# A nanobody against the helical face of a diphosphokinase

A tyrosine on one of the target's helices is the most distinctive residue of this site, touched by all three complementarity-determining regions (CDRs) of the starting nanobody. The target is 2-amino-4-hydroxy-6-hydroxymethyldihydropteridine diphosphokinase from Chloroflexota, possibly a single domain of it. Nothing here has been measured: structures and effects on binding are all computed.

Target sequence: MQNDRCHSKKVSTINISTNIYVGLGSNIGDRFSNITNATQMLRKLADTLTSSKLYETTPYGFSKQPAFLNSVCKLSTQLTPWLFLHYVKGIEKNLQRHKVFTNSPRTIDLDILMWGDIVLESQLLTIPHPRFHERMFVLDPLFEISQTLVHPLLNLTVGEMRQAVQKKEALEVRSSPVCVFQ

Starting nanobody: EVQLVESGGGVVQPGGSLRLSCAASGFLLRFYTGYWYRQAAGIERELIAAINFLGNIGYVDSVKGRFTISRDNSENTMYLQMNSLRAEDTGLYYCARSPGFSINPLLGPEPESWGQGTLVTVSS

Predicted structure:
Amino acid sequence: MQNDRCHSKKVSTINISTNIYVGLGSNIGDRFSNITNATQMLRKLADTLTSSKLYETTPYGFSKQPAFLNSVCKLSTQLTPWLFLHYVKGIEKNLQRHKVFTNSPRTIDLDILMWGDIVLESQLLTIPHPRFHERMFVLDPLFEISQTLVHPLLNLTVGEMRQAVQKKEALEVRSSPVCVFQ
Amino acid sequence: EVQLVESGGGVVQPGGSLRLSCAASGFLLRFYTGYWYRQAAGIERELIAAINFLGNIGYVDSVKGRFTISRDNSENTMYLQMNSLRAEDTGLYYCARSPGFSINPLLGPEPESWGQGTLVTVSS
């Protein structure tokens, strides 16, 4: 048992894939291509990747910003959260084709929503993402691909979180339609 | 432990070929930008080829068309196939890695980890 390495002295390194969820958003330029290109780059960081459909949302109120396209990816990865964040920031930077002005809209936003059951809070990275459970533009695509996923702090499924947001929105403002592209 | 180990160096005649290997351990090479550098006597170490996690490949002009970088993710190994070797290709060849990337991998981040090098001698 202790010394029965009959084949090799090489220690087997088990790289365990963790299921993670990433939100994608774009509201400037060719939003479809921005999300598609970002998704293809994310696929290179993953053993598997499942993407939701694209959802379009319009800002409420007096905002002059263009409508967002949003999606969510479920992917499995052997990267650490910090190394993955490094690549996420690199993808965002590399997809910005125009000079960035102060307060400019972003070509692509990538947010780490959940990392298995991990809870991490730091200045640079907070997991689960602190606000996704309040955002229908995340919960709709997330519901599409992982309805029963459980938030590790709230102990609510994605379906329950989505229902809570739907109830709150019905009390405050009549719902805005979500445009779903296929 | 993070390790990069080069092999495949040796003595070869001008016009010959060699294949260098860079075996990685302690990390998955496919997630990093991989580099080949060389250092000739009296010259600074120079980048000659790179491959990033997207699979984009770059070569400096002096080796373009003669050298081929590749990666085998199942073996966690990066390669440099060197053909049509010249006397000026003589030197120590290092593999290296960096977290992060650039779309043009020759403009990628500076290496954080290096191998020990393998000697290539091209002489008649």

Numbering is sequential along each chain and follows no antibody scheme. Each trial mutates the incumbent, the best binder so far, and is judged against it.

## CDR3 along the tyrosine's helix

In trial 1 the binder is changed by mutating phenylalanine 101 to asparagine, removing a ring that rests on target Tyr87, Gly90, Ile91 and Asn94. What follows is a predicted enhancement of binding, and the variant becomes the incumbent. Asn101 lies against His86, Tyr87 and Gly90, hydrogen-bonds to the His86 backbone and makes a backbone hydrogen bond to Asn94. Binder Pro99 and Ile103 gain backbone hydrogen bonds to His86 and Asn94 respectively, while binder Phe53 leaves target Lys44. A smaller, polar side chain probably lets the loop settle closer to the helix.

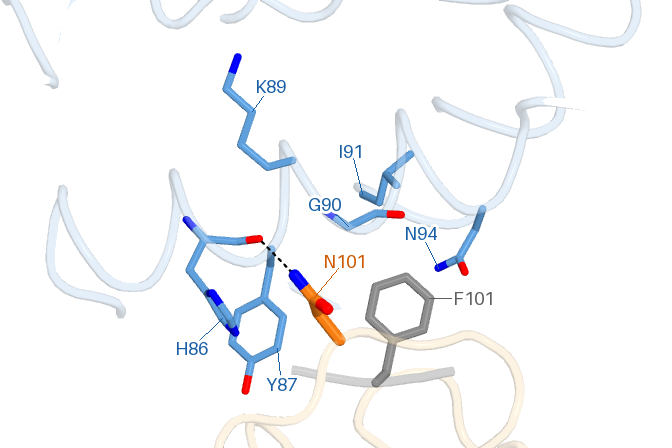
Phenylalanine 101 (gray) to asparagine (orange), with target His86, Tyr87, Gly90 and Asn94 (blue). Throughout, dashed lines are the polar contacts of just the one model drawn; the text counts only contacts that most of the models share.

Trial 2 mutates proline 99 to threonine and asparagine 101 to tyrosine; both original residues hydrogen-bond to target His86. The expectation is that this pair greatly weakens binding, so the incumbent stays. No reliable complex emerges. A ring at 101 may crowd the helix, though the mutations cannot be separated here.

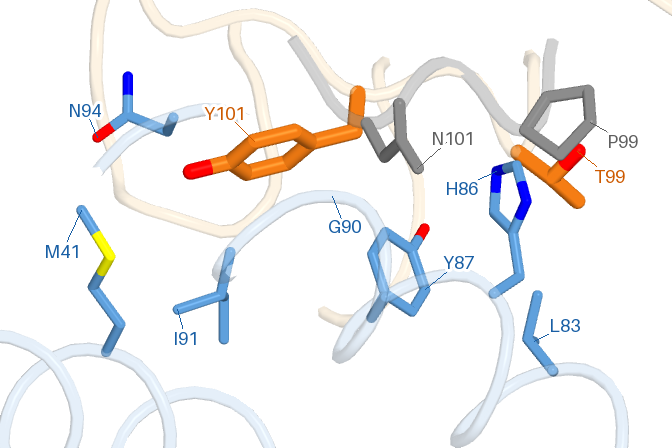
Proline 99 to threonine and asparagine 101 to tyrosine, near target Leu83, His86 and Tyr87.

Trial 3 changes proline 99 to glutamine and serine 102 to aspartate. The proline has its backbone bond to target His86, and the serine only grazes Asn94. With these mutations, the binder is predicted to bind more tightly, and both are kept. Gln99 retains the bond and adds packing against target Leu83, whereas Asp102 remains peripheral. The new packing is a plausible cause, but either mutation could contribute.

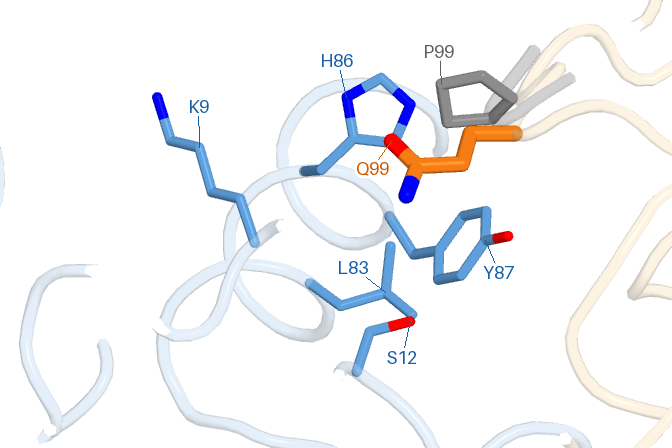
Proline 99 to glutamine, near target Leu83, His86 and Tyr87.

Trial 4 pairs leucine 28 to isoleucine, at the contact with target Gln78, and asparagine 101 to arginine, at the hydrogen bonds to His86 and Asn94. The computed verdict is a severely impaired binder, which is discarded. Its placement is uncertain; arginine may be too long for the space asparagine occupies.

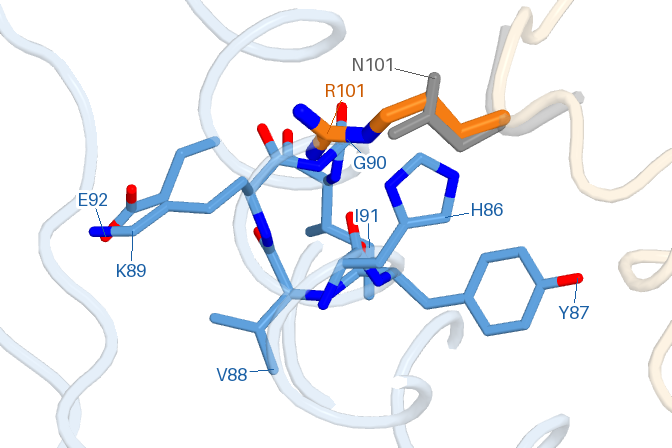
Asparagine 101 to arginine, laid onto the earlier pose beside target His86, Tyr87 and Gly90.

Trial 5 reverts asparagine 101 to phenylalanine alone, replacing the amide bonded to target His86. On this mutation, predicted binding suffers heavily, and Asn101 stays. No dependable pose is found, although the starting design accommodates the same ring. The result isolates position 101 and supports the inference that a compact hydrogen-bonding group suits it.

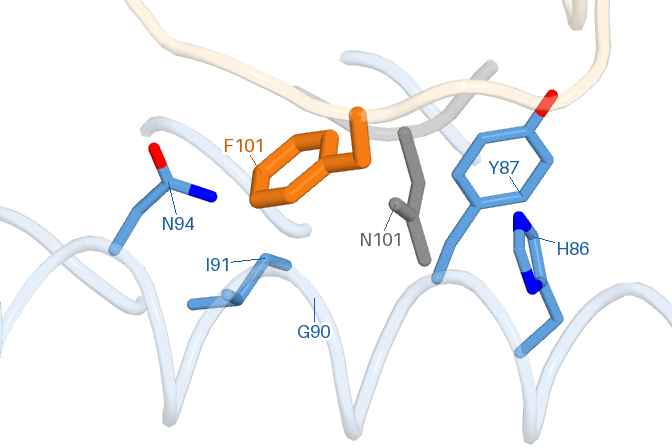
Asparagine 101 to phenylalanine, near target His86, Tyr87, Gly90 and Ile91.

## The hydrophobic contacts of CDR1 and CDR3

Trial 6 changes phenylalanine 31 to lysine. In the incumbent this residue touches target Leu45, Gln78 and Leu79, with a backbone hydrogen bond to Tyr87. A large predicted impairment follows, and the mutation is dropped. The variant cannot be placed with confidence, perhaps because burying a charge between leucines is costly.

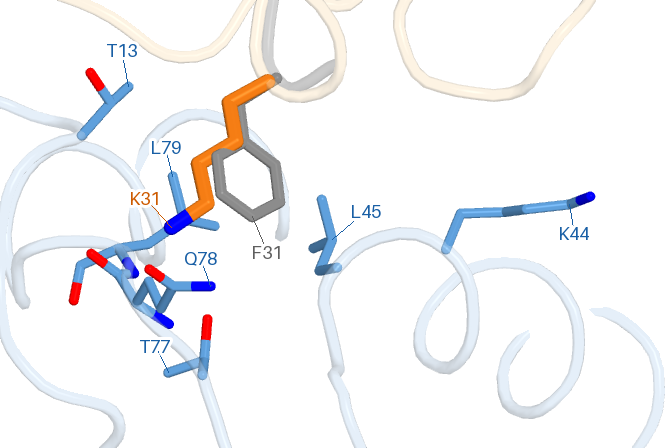
Phenylalanine 31 to lysine, laid onto the earlier pose beside target Leu45, Gln78 and Leu79.

Trial 7 combines asparagine 101 to phenylalanine with isoleucine 103 to glycine. Both original residues make backbone bonds to target Asn94, and the isoleucine also leans on it. The pair is expected to weaken binding sharply and is not retained. No trustworthy pose results. Phe101 alone is damaging in this background, so the glycine's share is unknown.

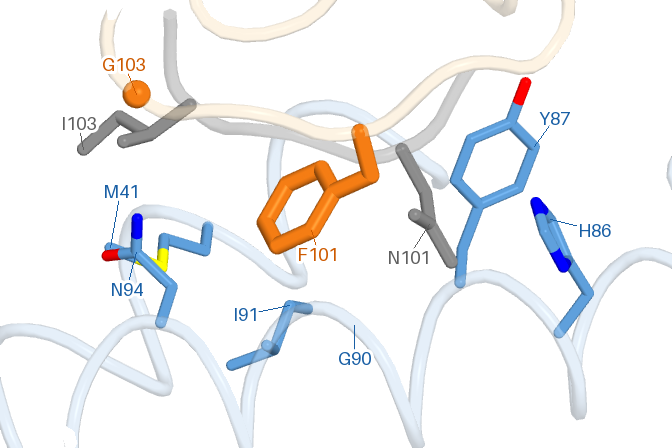
Asparagine 101 to phenylalanine and isoleucine 103 to glycine, near target His86, Ile91 and Asn94.

Trial 8 mutates glutamine 99 to threonine and isoleucine 103 to phenylalanine. The glutamine contacts target Leu83 and His86, and the isoleucine only Asn94. Once these are in place, the modelled binder holds the target more tightly and becomes the incumbent. Thr99 preserves the glutamine's contacts, while Phe103 keeps Asn94 and reaches target Met41, Ile91 and Leu95. Covering this hydrophobic patch probably helps, although neither mutation is tested alone.

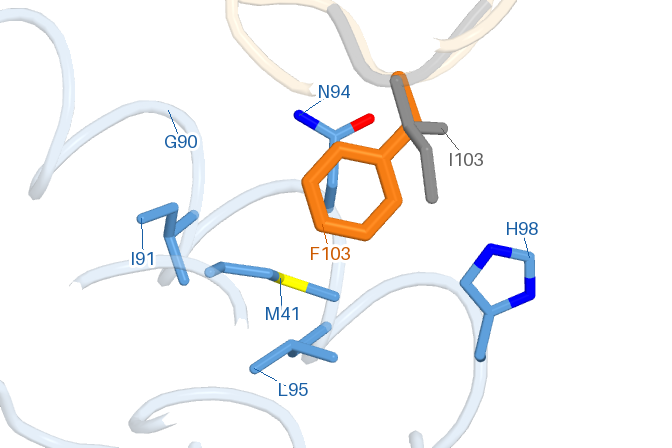
Isoleucine 103 to phenylalanine, near target Met41, Ile91, Asn94 and Leu95.

Trial 9 introduces arginine 30 to tryptophan and tyrosine 32 to leucine. The arginine forms a salt bridge with target Asp47 and a hydrogen bond to the Ala46 backbone; the tyrosine rests on Leu83. The predicted verdict is a much poorer binder, and the incumbent stands. No convincing complex forms. Tryptophan cannot replace the charge pairing, which may be part of the cause.

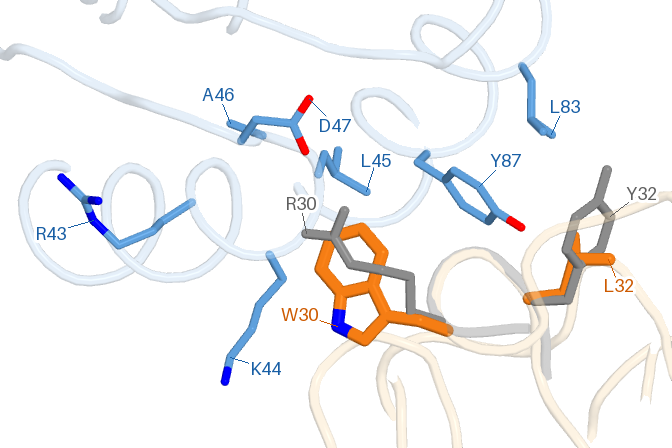
Arginine 30 to tryptophan and tyrosine 32 to leucine, laid onto the earlier pose beside target Ala46, Asp47 and Leu83.

Trial 10 changes phenylalanine 31 to isoleucine and aspartate 102 to asparagine. The ring lies on target Leu45 and Leu79, while the aspartate just brushes Asn94. Here computed binding suffers greatly, and neither mutation is kept. The pose shifts, and Ile31 retains Leu79 and the backbone bond to Tyr87 but loses Leu45. Asn102 stays marginal, so the shorter reach of isoleucine is the likelier explanation.

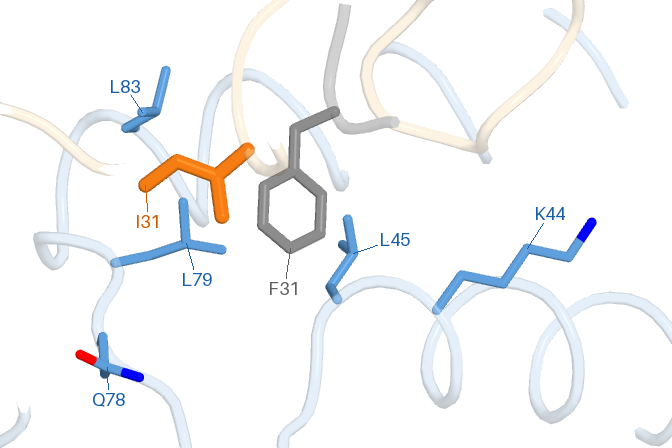
Phenylalanine 31 to isoleucine, near target Leu45 and Leu79.

## CDR2 and its neighbouring loops

In trial 11 the binder is changed by phenylalanine 31 to leucine and phenylalanine 53 to tyrosine. Both rings touch target Leu45, with Phe31 also against Leu79 and Phe53 against Tyr87. The predicted consequence is a large impairment, and the pair is rejected. Both new residues keep these contacts, yet binder Phe103 loses target Ile91 and Leu95. The local contacts do not explain the result; a small displacement may propagate to CDR3.

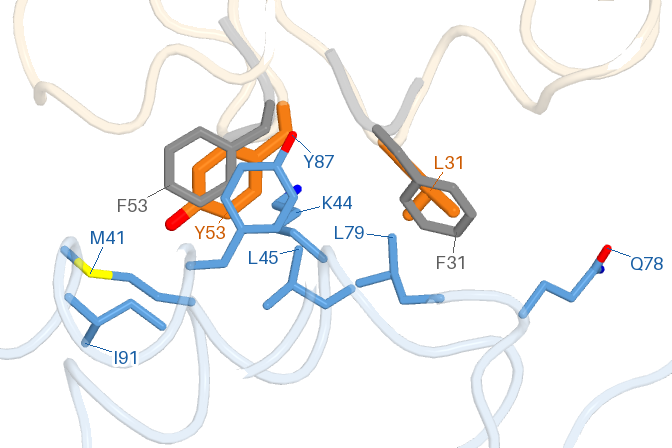
Phenylalanine 31 to leucine and phenylalanine 53 to tyrosine, near target Leu45, Leu79 and Tyr87.

Trial 12 mutates arginine 30 to leucine and asparagine 101 to aspartate, replacing the partners of target Asp47 and His86 respectively. The prediction is that binding weakens drastically, leaving the incumbent in place. The binding mode is unresolved. Leucine cannot form a salt bridge, and a charged aspartate side chain cannot donate a hydrogen bond, so either loss could matter.

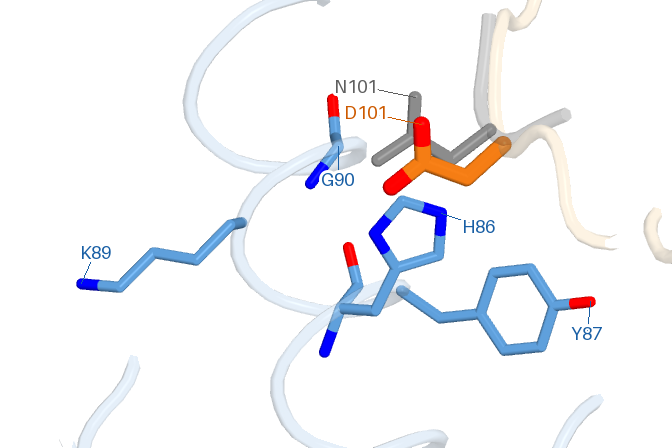
Asparagine 101 to aspartate, laid onto the earlier pose beside target His86, Tyr87 and Gly90.

Trial 13 joins tyrosine 32 to glutamate, at the contact with target Leu83, with asparagine 101 to phenylalanine, at the bond to His86. So mutated, the binder is predicted to bind more loosely and is set aside. Glu32 leaves Leu83 and only skims Tyr87, while Phe101 recovers its starting contacts. Binder Phe53 regains target Lys44 and binder Gly100 its backbone bond to Tyr87, but Thr99 loses its bond to His86 and Phe103 leaves Ile91. The loop appears to return towards its starting arrangement.

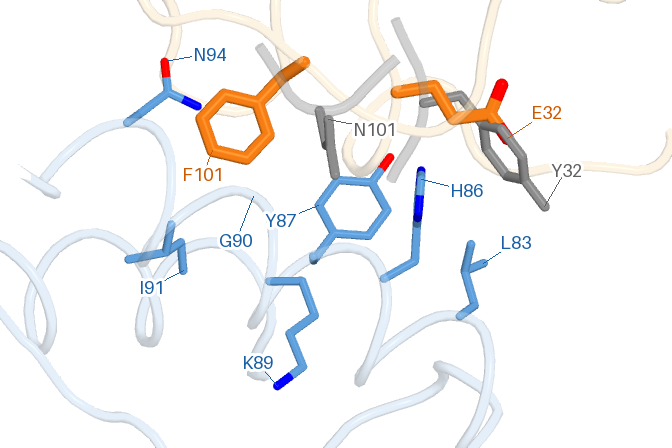
Tyrosine 32 to glutamate and asparagine 101 to phenylalanine, near target Leu83, His86 and Tyr87.

Trial 14 enters arginine 30 to tyrosine and phenylalanine 53 to tryptophan. The arginine engages target Ala46 and Asp47, and the phenylalanine Leu45 and Tyr87. The modelled verdict is a badly impaired binder, which is not carried forward. With no secure pose, the missing charge and crowding by the larger ring both remain possible causes.

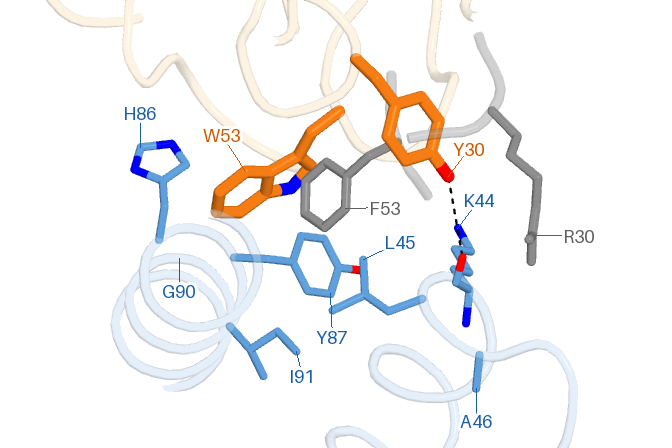
Arginine 30 to tyrosine and phenylalanine 53 to tryptophan, near target Leu45, Ala46 and Tyr87.

Trial 15 changes only leucine 54 to aspartate, where the leucine lies against target Met41 and Lys44. Predicted binding suffers severely, and Leu54 stays. No reliable arrangement is found. Although a nearby lysine might seem to invite an acid, this position probably needs nonpolar contact with the methionine and the lysine's hydrocarbon stem.

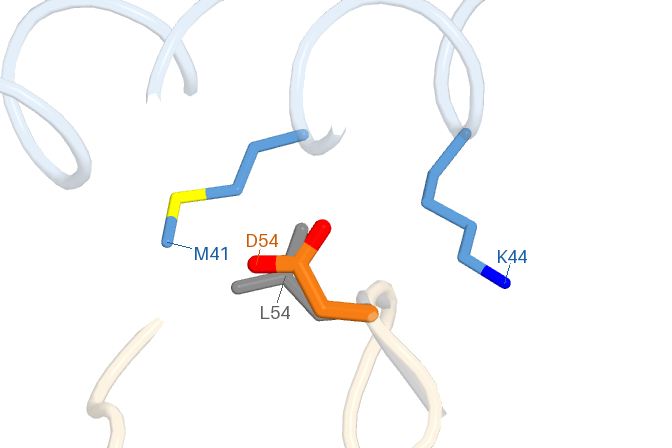
Leucine 54 to aspartate, laid onto the earlier pose beside target Met41 and Lys44.

Trial 16 alters leucine 28 to phenylalanine and phenylalanine 53 to serine, at the contacts with target Gln78 and with Leu45 and Tyr87 respectively. What follows is a steep fall in predicted binding, and both mutations are discarded. The pose is undetermined. Serine may leave a gap beside Tyr87, though added bulk at 28 could also contribute.

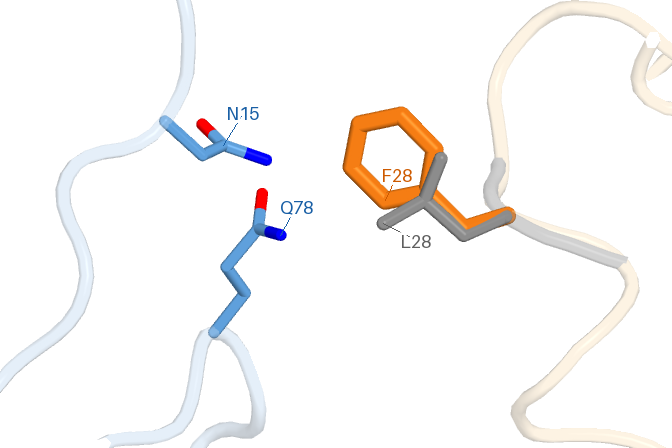
Leucine 28 to phenylalanine, laid onto the earlier pose beside target Asn15 and Gln78.

## The interface as a whole

The best design is that of trial 8, which differs from the start by Thr99, Asn101, Asp102 and Phe103. Its interface is modelled with confidence, and its predicted binding is far better than the starting nanobody's.

Final nanobody: EVQLVESGGGVVQPGGSLRLSCAASGFLLRFYTGYWYRQAAGIERELIAAINFLGNIGYVDSVKGRFTISRDNSENTMYLQMNSLRAEDTGLYYCARSTGNDFNPLLGPEPESWGQGTLVTVSS

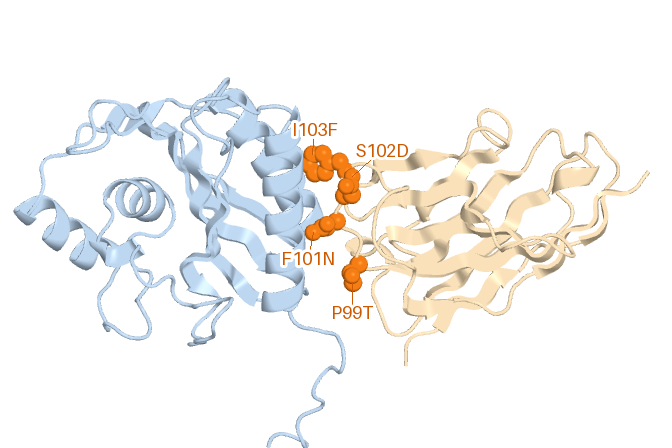
The final complex, with the target pale blue, the binder pale orange and side chains that differ from the start as orange spheres.

The predictions favor a CDR3 hydrogen-bonded to target His86 and Asn94, with a small, neutral amide at 101. They also favor an aromatic ring at 103 over Met41, Ile91 and Leu95, and threonine or glutamine at 99 against Leu83, although this evidence comes from paired mutations. Position 102 makes little contact.

In the other loops they favor the starting residues: binder Phe31 and Phe53 around target Leu45, Leu54 on Met41 and Lys44, Arg30 paired with Asp47, Tyr32 on Leu83 and Leu28 on Gln78. The clearest things to avoid, each isolated by a single mutation, are phenylalanine at 101, lysine at 31 and aspartate at 54. Paired mutations also caution against removing the charge at 30, placing bulky or charged residues at 101, and making even conservative replacements at 31 and 53.